# Antibody Fv substitutions at the interface with ribosomal protein eL30

Target, eukaryotic large ribosomal subunit protein eL30: MAAGKKQKKALESINTKLALVMKSGKCVLGLKQSLKTLRQGKSKLVIIANNTSPLRVSEIEYYAMLSKTDVFQYSGNNIELGTACGKYFRVATLSITDPGDSDIIKTIPTDQANQ

Starting Fv, with heavy (HC) and light (LC) chains each numbered sequentially: VH: EVQLVESGGGLVQPGGSLRLSCAASGFSVSESFMNWVRQAPGKGLEWVGEIQFEPNSDTTHYAESVKGRFTISRDDSKNSLYLQMNSLKTEDTAVYYCARDWGPIYGSSSYHYFTDPWGQGTTVTVSS VL: DIVMTQTPLSLSVTPGQPASISCKSSQSLDFDGEIDVLNWVLQKPGQSPQRLIYEASYLYSGVPDRFSGSGSGTDFTLKISRVEAEDVGVYYCMQGLALQTFGQGTKLEIK

Modelled complex:
């Protein structure tokens, strides 16, 4: 009860910004499509669910480093991330190519921003 | 215990309007993806539309056959889902079901696919 | 819209015998090589629909294990290993990858 409510509140700000990307911007879902956008230089931000395997995290961070794209580790699991994207299935990885009206790129904490 | 109860069906003339209600108990409609599905007499199931949970946003989507005529909304204070049907056609004659389908269970690793039954449905008849 | 096509549309089975229902989608239902977003639903006579299978092959809680789902991409199959009288009804496949769409339904009857 209290633990579930705390986790929901921690995700609210990010989920709100992500919902606006889904409405007004451009985003690809899934590891394969996200890696494609990184290789093409189209990605502005990559988001990874907290239950993503360390091997996949390392792969994504490597391609993001090469393309100078920020990576954010979402505090929710792939079920919560899929729901935040308005999908009826799990999403472990996504890549924002156009934030639209969302300030998610400017306001989300990343390793580069936290230096 | 999760329950969904549809109401508001009835007989209406073509071109008329009708508002269906779905009262939920045992969960919050504001934290779940909710759907309307209909079944014309002797026919199969047809998805009508959805309303998604998003902070500060109630994103909706509709089947092409009802887009522009039907509107889904919810009232969090009454824990209820609504289907406003305008410009009704004889083809809209059906039993209308509401259903919860997907949503996170915060603080749990349980599956997101809910096992709830659909409600019993409410019948809409569009006839002269 | 993703079109879902079921075959057969009607099936008559002797009790105790197996049954198989096919569902084909107009587009792949694969997501990220890990998930096929395909569900199966049963509507028994005079009843509301009930959920049977999600992600092509996983049974919902309370569904007998004589039901199984298989397939990937665009081709999916629901199998009943041994049909019982209570299995009578109309079976629908439904995709959730995009805006939901149902197959036409397959009516299962007992001979």
């Amino acid at each position: 009860m209290a633990a579930g409510k705390k986790q929901k509140k921690a995700l609210e700000s990010i989920n709100t910004k992500l919902a606006l990307v889904m409405k007004s911007g451009k985003c690809v879902l899934g590891l394969k499509q996200s890696l494609k956008t990184l290789r093409q230089g189209k990605s502005k931000l990559v988001i990874i669910a907290n239950n993503t395997s360390p091997l996949r995290v390392s792969e994504i961070e490597y391609y993001a480093m090469l393309s100078k794209t920020d990576v954010f580790q979402y505090s929710g699991n792939n079920i919560e991330l899929g729901t935040a994207c308005g999908k009826y299935f799990r999403v472990a990885t996504l890549s924002i190519t156009d934030p639209g009206d969302s300030d998610i790129i400017k306001t989300i904490p990343t390793d580069q921003a936290n230096q | 215990e999760v329950q969904l109860v549809e109401s508001g069906g009835g007989l209406v003339q073509p071109g008329g309007s009708l508002r269906l209600s779905c009262a939920a108990s045992g969960f919050s409609v504001s934290e779940s993806f909710m759907n309307w599905v209909r079944q014309a007499p002797g026919k199969g199931l047809e998805w009508v539309g959805e309303i998604q949970f998003e902070p500060n946003s109630d994103t909706t989507h509709y089947a092409e056959s009802v887009k522009g005529r039907f509107t889904i909304s919810r009232d969090d204070s009454k824990n209820s889902l609504y289907l406003q049907m305008n410009s009704l056609k004889t083809e809209d004659t059906a039993v209308y079901y509401c259903a919860r389908d997907w949503g996170p269970i915060y603080g749990s690793s349980s599956y997101h696919y809910f096992t709830d039954p659909w409600g019993q449905g409410t019948t809409v008849t569009v006839s002269s | 819209d993703i079109v879902m096509t079921q075959t057969p549309l009607s099936l008559s089975v002797t009790p105790g015998q197996p049954a198989s229902i096919s569902c084909k989608s107009s587009q792949s239902l694969d997501f990220d090589g890990e998930i096929d977003v395909l569900n199966w639903v049963l509507q028994k006579p005079g009843q509301s629909p009930q959920r049977l299978i999600y992600e092509a092959s996983y049974l919902y809680s309370g569904v007998p294990d004589r039901f199984s789902g298989s397939g990937s991409g665009t081709d999916f199959t629901l199998k009943i290993s041994r049909v019982e009288a209570e299995d009578v009804g109309v079976y629908y496949c439904m995709q959730g990858l995009a805006l939901q769409t149902f197959g036409q339904g397959t009516k299962l009857e007992i001979k």

All structures and effects on binding were computed, and none was tested experimentally.

## The target's Tyr88 loop and neighboring helices

Trial 1 put tryptophan in place of HC Phe33, which lay against target Thr83, Gly86 and Tyr88. This binder was a weaker predicted hit than the starting design, which remained the incumbent. Tryptophan kept those neighbors and added target Lys87, but HC Glu31 and Tyr106 lost touch with target Lys8. The larger ring may have shifted the binder's seating.

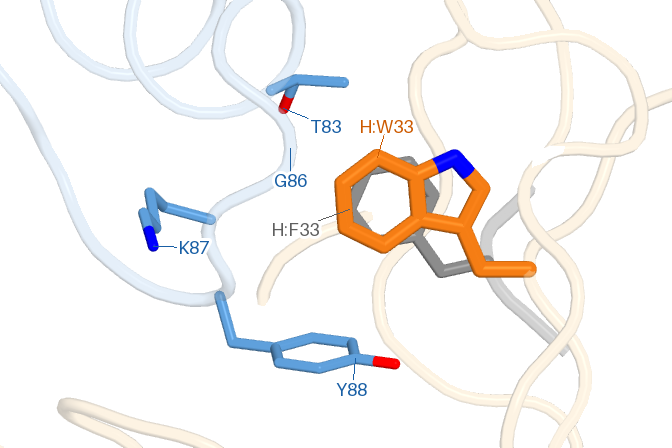
Tryptophan (orange) in place of HC Phe33 (gray), with target Thr83, Gly86, Lys87 and Tyr88 (blue). Only one of the repeated predictions is pictured each time, with dashes for its possible hydrogen bonds; the text follows the consensus of the predictions, so the two can differ.

Trial 2 put alanine in place of HC Tyr106, which touched target Gly4, Lys8, Leu11 and Glu80. With alanine in the sequence, predicted affinity was about the same, and the incumbent stayed. Alanine made no persistent contact, suggesting that the tyrosine contributed little net binding in this design.

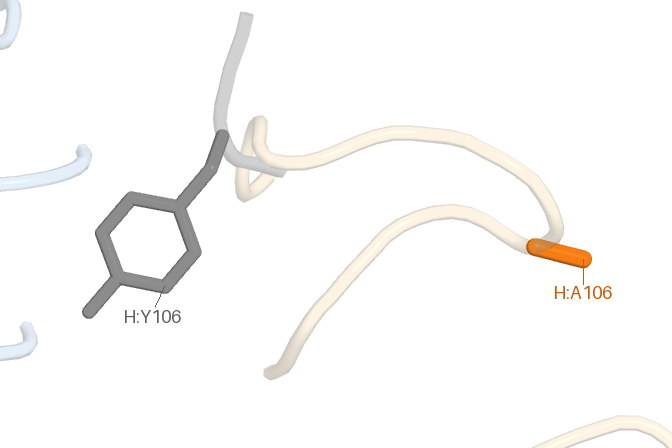
Alanine in place of HC Tyr106, with the old binder overlaid on the new pose and no target residue near enough to draw.

Trial 3 put tryptophan in place of LC Val37, which rested against target Phe89. The substitution was predicted to weaken binding greatly and was dropped. The variant could not be placed reliably on the target, leaving its contacts unknown. The space beside Phe89 may have been too tight for an indole ring.

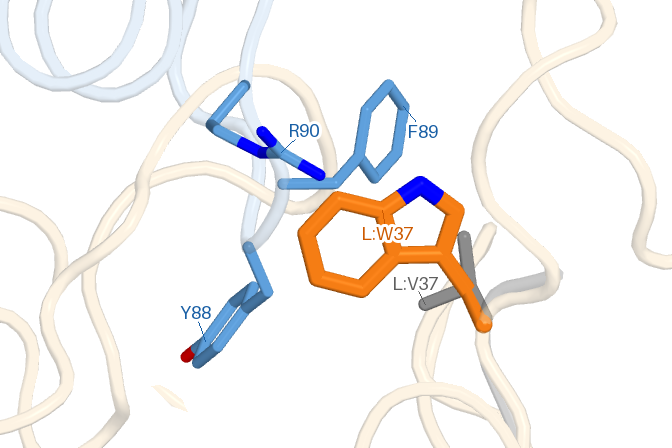
Tryptophan in place of LC Val37, overlaid on the earlier design's pose, with target Tyr88, Phe89 and Arg90.

Trial 4 put alanine in place of HC Gly103, a CDR-H3 residue that only grazed target Thr83. This binder was a stronger predicted hit and became the incumbent. Alanine itself had no stable contact, but HC Tyr106 reached target Gln7, and the backbones of HC Gly107 and Ser108 formed hydrogen bonds to target Glu80 and Asn77, respectively. Alanine allows fewer backbone conformations than glycine, so it may have settled the loop into a shape that suited the target.

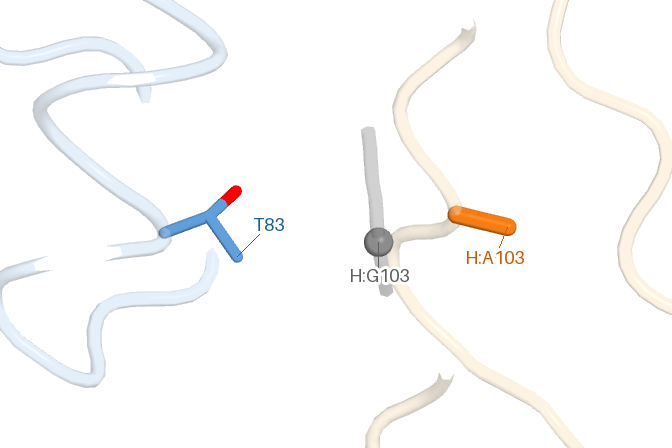
Alanine in place of HC Gly103, with target Thr83.

Trial 5 again put tryptophan in place of HC Phe33, beside target Thr83, Gly86 and Tyr88, now with HC Ala103 present. Predicted affinity was much lower, and phenylalanine stayed. Tryptophan again added target Lys87, while HC Trp102 lost its hydrogen bond to that residue's backbone and HC Tyr106 left target Gly4. In both backgrounds, the extra bulk appeared to disturb the fit elsewhere.

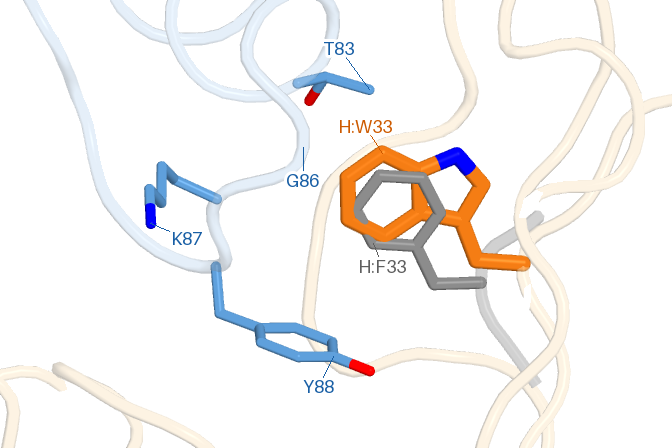
Tryptophan in place of HC Phe33, with target Thr83, Gly86, Lys87 and Tyr88.

Trial 6 put leucine in place of LC Gln100, which had marginal contact with target Tyr88. The substitution was predicted to leave binding essentially unchanged and was not kept. Leucine found no lasting partner, although HC Asn56 gained a hydrogen bond to the backbone of target Thr83. Both side chains probably lay too far from the target for their polarity to matter.

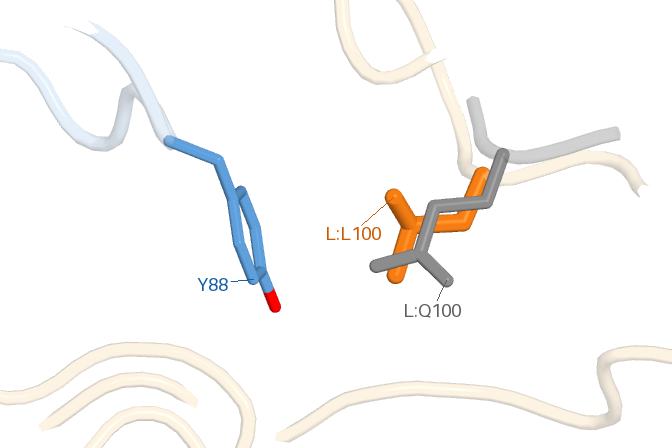
Leucine in place of LC Gln100, with target Tyr88.

## Target Arg90 and the N-terminal helix

Trial 7 put asparagine in place of LC Ile35, which leaned on target Arg90. This binder was a weaker predicted hit than the incumbent and was set aside. Asparagine scarcely reached Arg90, although LC Glu55 engaged that residue more closely and HC Pro104 met target Glu80. Isoleucine probably covered the nonpolar stretch of the arginine side chain better than a polar amide could.

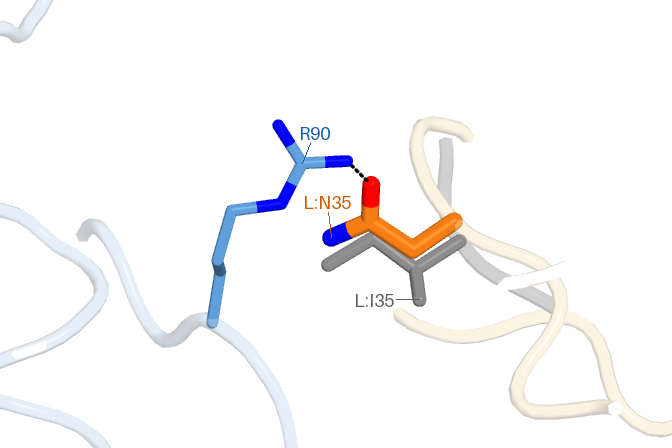
Asparagine in place of LC Ile35, with target Arg90.

Trial 8 put phenylalanine in place of HC Tyr106, which by then touched target Gly4, Gln7, Lys8, Leu11 and Glu80. Once the hydroxyl was gone, predicted affinity was lower, so tyrosine stayed. Phenylalanine held no steady contact. The salt bridge from HC Glu31 to target Lys8 disappeared, as did the hydrogen bonds from HC Trp102 and Gly107 to target Lys87 and Glu80. The hydroxyl may have helped position the loop, but alanine had been tolerated here earlier. Tyrosine perhaps mattered only once HC Ala103 was present, a possibility no trial isolated.

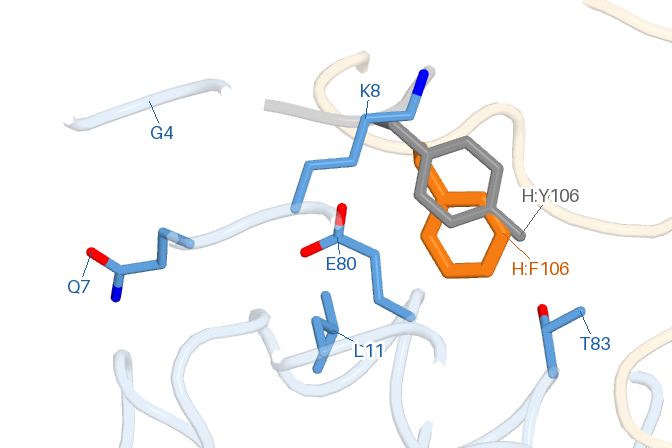
Phenylalanine in place of HC Tyr106, with target Gly4, Gln7, Lys8, Leu11, Glu80 and Thr83.

## The target backbone around Gly30 and Gly86

Trial 9 put tyrosine in place of LC Phe31, which nestled among target Leu29, Gly30, Phe89 and Val91. The substitution was predicted to weaken binding sharply and was discarded. Tyrosine retained those contacts and hydrogen-bonded to the Gly30 backbone, while HC Tyr106 lost target Gly4 and Gln7. The new bond probably did not repay the cost of fitting a hydroxyl into a snug, nonpolar site.

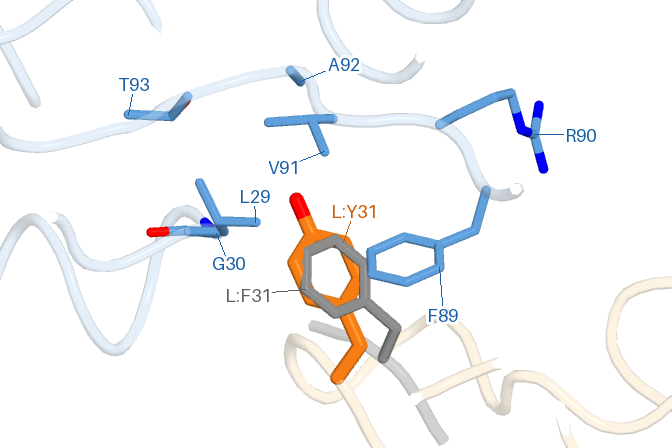
Tyrosine in place of LC Phe31, with target residues including Leu29, Gly30, Phe89 and Val91.

Trial 10 put histidine in place of HC Asn56, which lightly brushed target Ala19 and Ala84. This binder was a weaker predicted hit, and the incumbent stood. Histidine pressed against target Ala19, Cys85 and Gly86 and hydrogen-bonded to the backbones of Thr83, Ala84 and Gly86. These richer contacts did not explain the result.

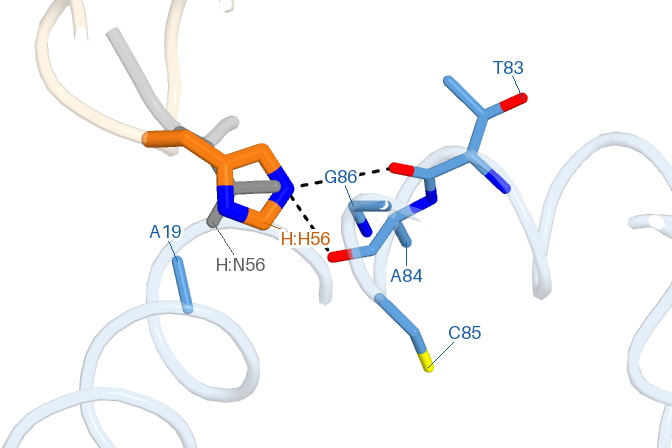
Histidine in place of HC Asn56, with target Ala19, Thr83, Ala84, Cys85 and Gly86.

Trial 11 put glycine in place of LC Asp32, which sat against target Gly30 and Leu31 and hydrogen-bonded to the backbones of Leu31 and Lys32. With glycine there, predicted affinity was lower, and aspartate was retained. Only glancing contact with these residues remained, though LC Ile35 gained target Phe89. A carboxylate suits the exposed backbone amides at the start of a helix, and losing that pairing was the likely cost.

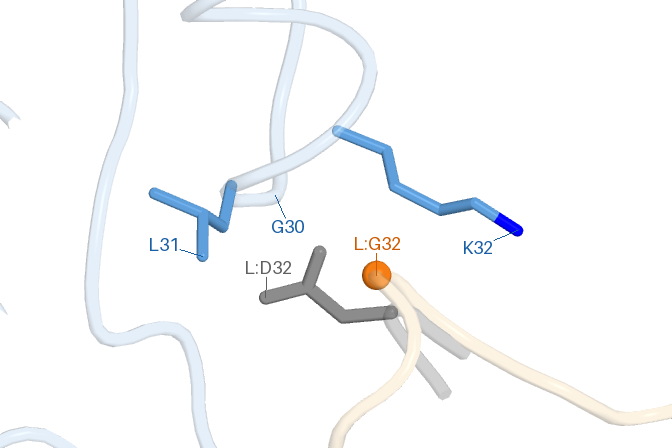
Glycine in place of LC Asp32, with target Gly30, Leu31 and Lys32.

## The light chain against target Tyr88 to Val91

Trial 12 put tyrosine in place of LC Glu55, which formed a salt bridge with target Arg90. The substitution was predicted to weaken binding and was not carried forward. Tyrosine lay against target Phe89 and Arg90 and hydrogen-bonded to the latter's backbone. However, the salt bridge was gone, along with that between LC Glu34 and target Arg56. Charge pairing appeared more valuable here than aromatic contact.

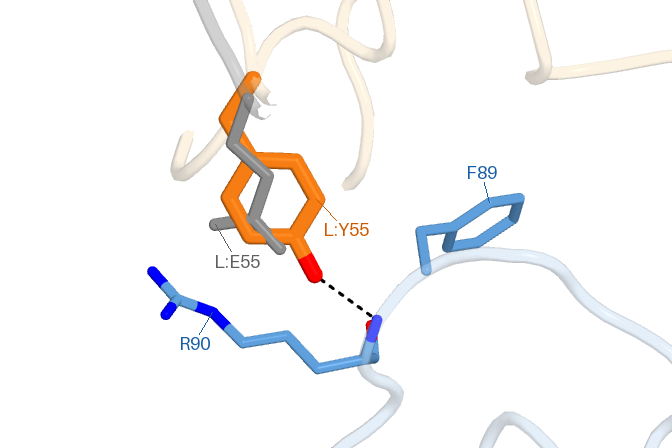
Tyrosine in place of LC Glu55, with target Phe89 and Arg90.

Trial 13 put leucine in place of LC Gly96, a CDR-L3 residue just within reach of target Phe89. This binder was a stronger predicted hit and became the incumbent, retaining HC Ala103. Leucine settled against target Tyr88, probably filling space that glycine had left empty beside the ring. HC Trp102 lost its hydrogen bond to the target Lys87 backbone, which suggested that this bond was dispensable.

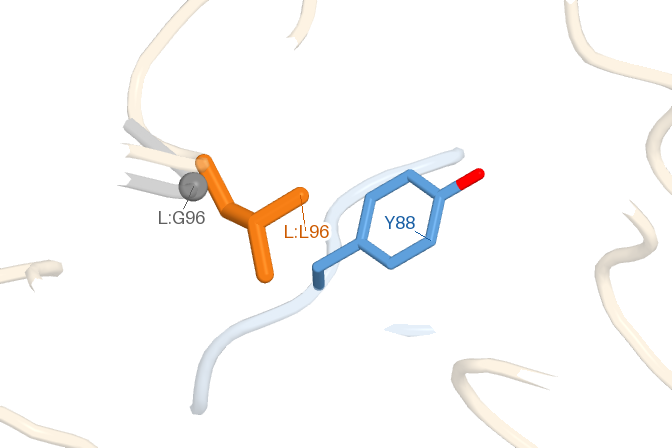
Leucine in place of LC Gly96, with target Tyr88.

Trial 14 put leucine in place of LC Phe31, whose ring spanned target Leu29, Gly30, Phe89 and Val91. With leucine in the sequence, predicted affinity was far lower, and the incumbent stayed. Only the Phe89 contact survived. Taken with the tyrosine result, this implied that the site required both the reach of an aromatic ring and a nonpolar tip.

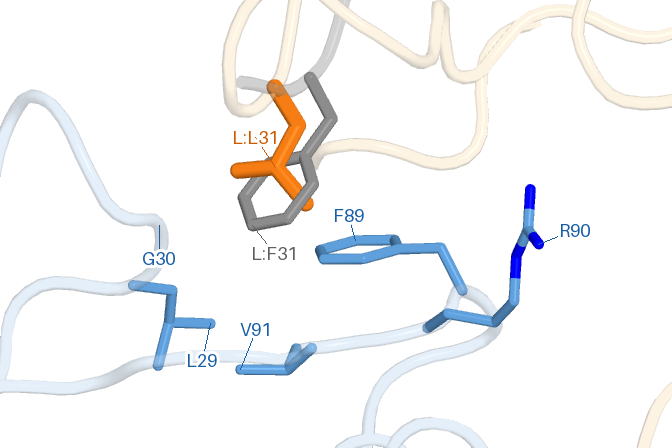
Leucine in place of LC Phe31, with target Leu29, Gly30, Phe89, Arg90 and Val91.

## CDR-H1 and target Lys8

Trial 15 put tyrosine in place of HC Glu31, which formed a salt bridge with target Lys8. The substitution was predicted to leave binding about unchanged and was not adopted. Tyrosine made no consistent contact. The salt bridge therefore seemed to contribute little, perhaps because water competed for both charges.

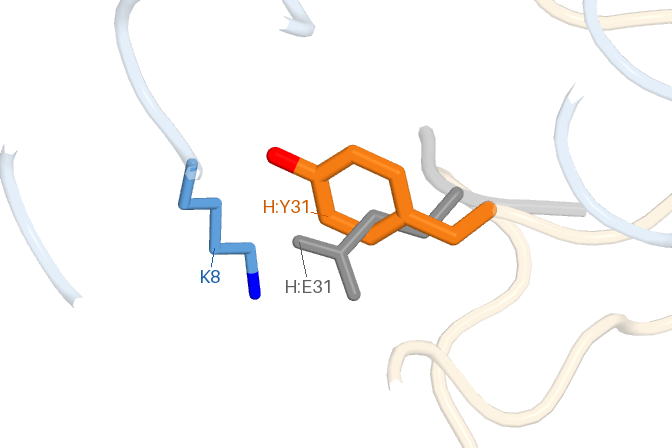
Tyrosine in place of HC Glu31, with target Lys8.

## The whole interface

The best design overall came from trial 13 and was predicted to bind more strongly than the start. It carried alanine in place of HC Gly103 and leucine in place of LC Gly96, and its interface was modeled with confidence.

Final sequence: VH: EVQLVESGGGLVQPGGSLRLSCAASGFSVSESFMNWVRQAPGKGLEWVGEIQFEPNSDTTHYAESVKGRFTISRDDSKNSLYLQMNSLKTEDTAVYYCARDWAPIYGSSSYHYFTDPWGQGTTVTVSS VL: DIVMTQTPLSLSVTPGQPASISCKSSQSLDFDGEIDVLNWVLQKPGQSPQRLIYEASYLYSGVPDRFSGSGSGTDFTLKISRVEAEDVGVYYCMQLLALQTFGQGTKLEIK

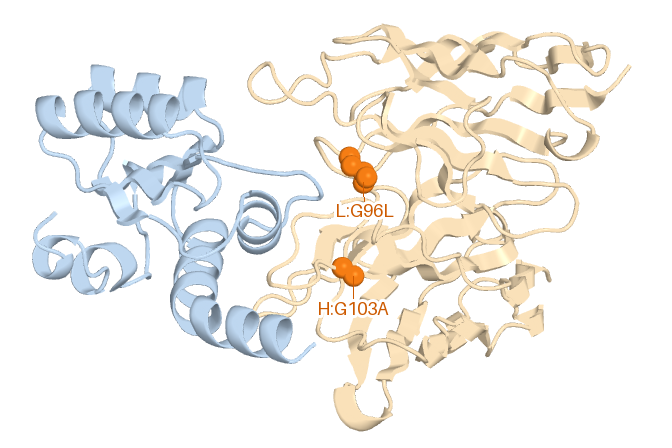
The final complex, with the target pale blue, the binder pale orange, and the side chains of HC Ala103 and LC Leu96 as orange spheres.

The predictions favored a binder that enclosed the target loop from Gly86 to Val91. Target Tyr88 was surrounded by HC Phe33, Asp101 and Trp102 and LC Leu96, with hydrogen bonds from HC Asn35 and Glu50. Target Phe89 met the nonpolar side chains of HC Trp102 and LC Phe31, Val37 and Leu97. Several of these positions were never varied, so their roles rested on modeled contacts alone.

Among the residues tried, the predictions favored phenylalanine at LC 31, aspartate at LC 32 for backbone hydrogen bonds, and a nonpolar LC 35 and acidic LC 55 around target Arg90. They also favored alanine at HC 103, apparently to shape the loop, tyrosine at HC 106 in that setting, and leucine at LC 96. They disfavored tryptophan's bulk at HC 33 or LC 37, histidine at HC 56, and a smaller or more polar side chain at LC 31. Additional contacts alone were a poor guide to predicted affinity.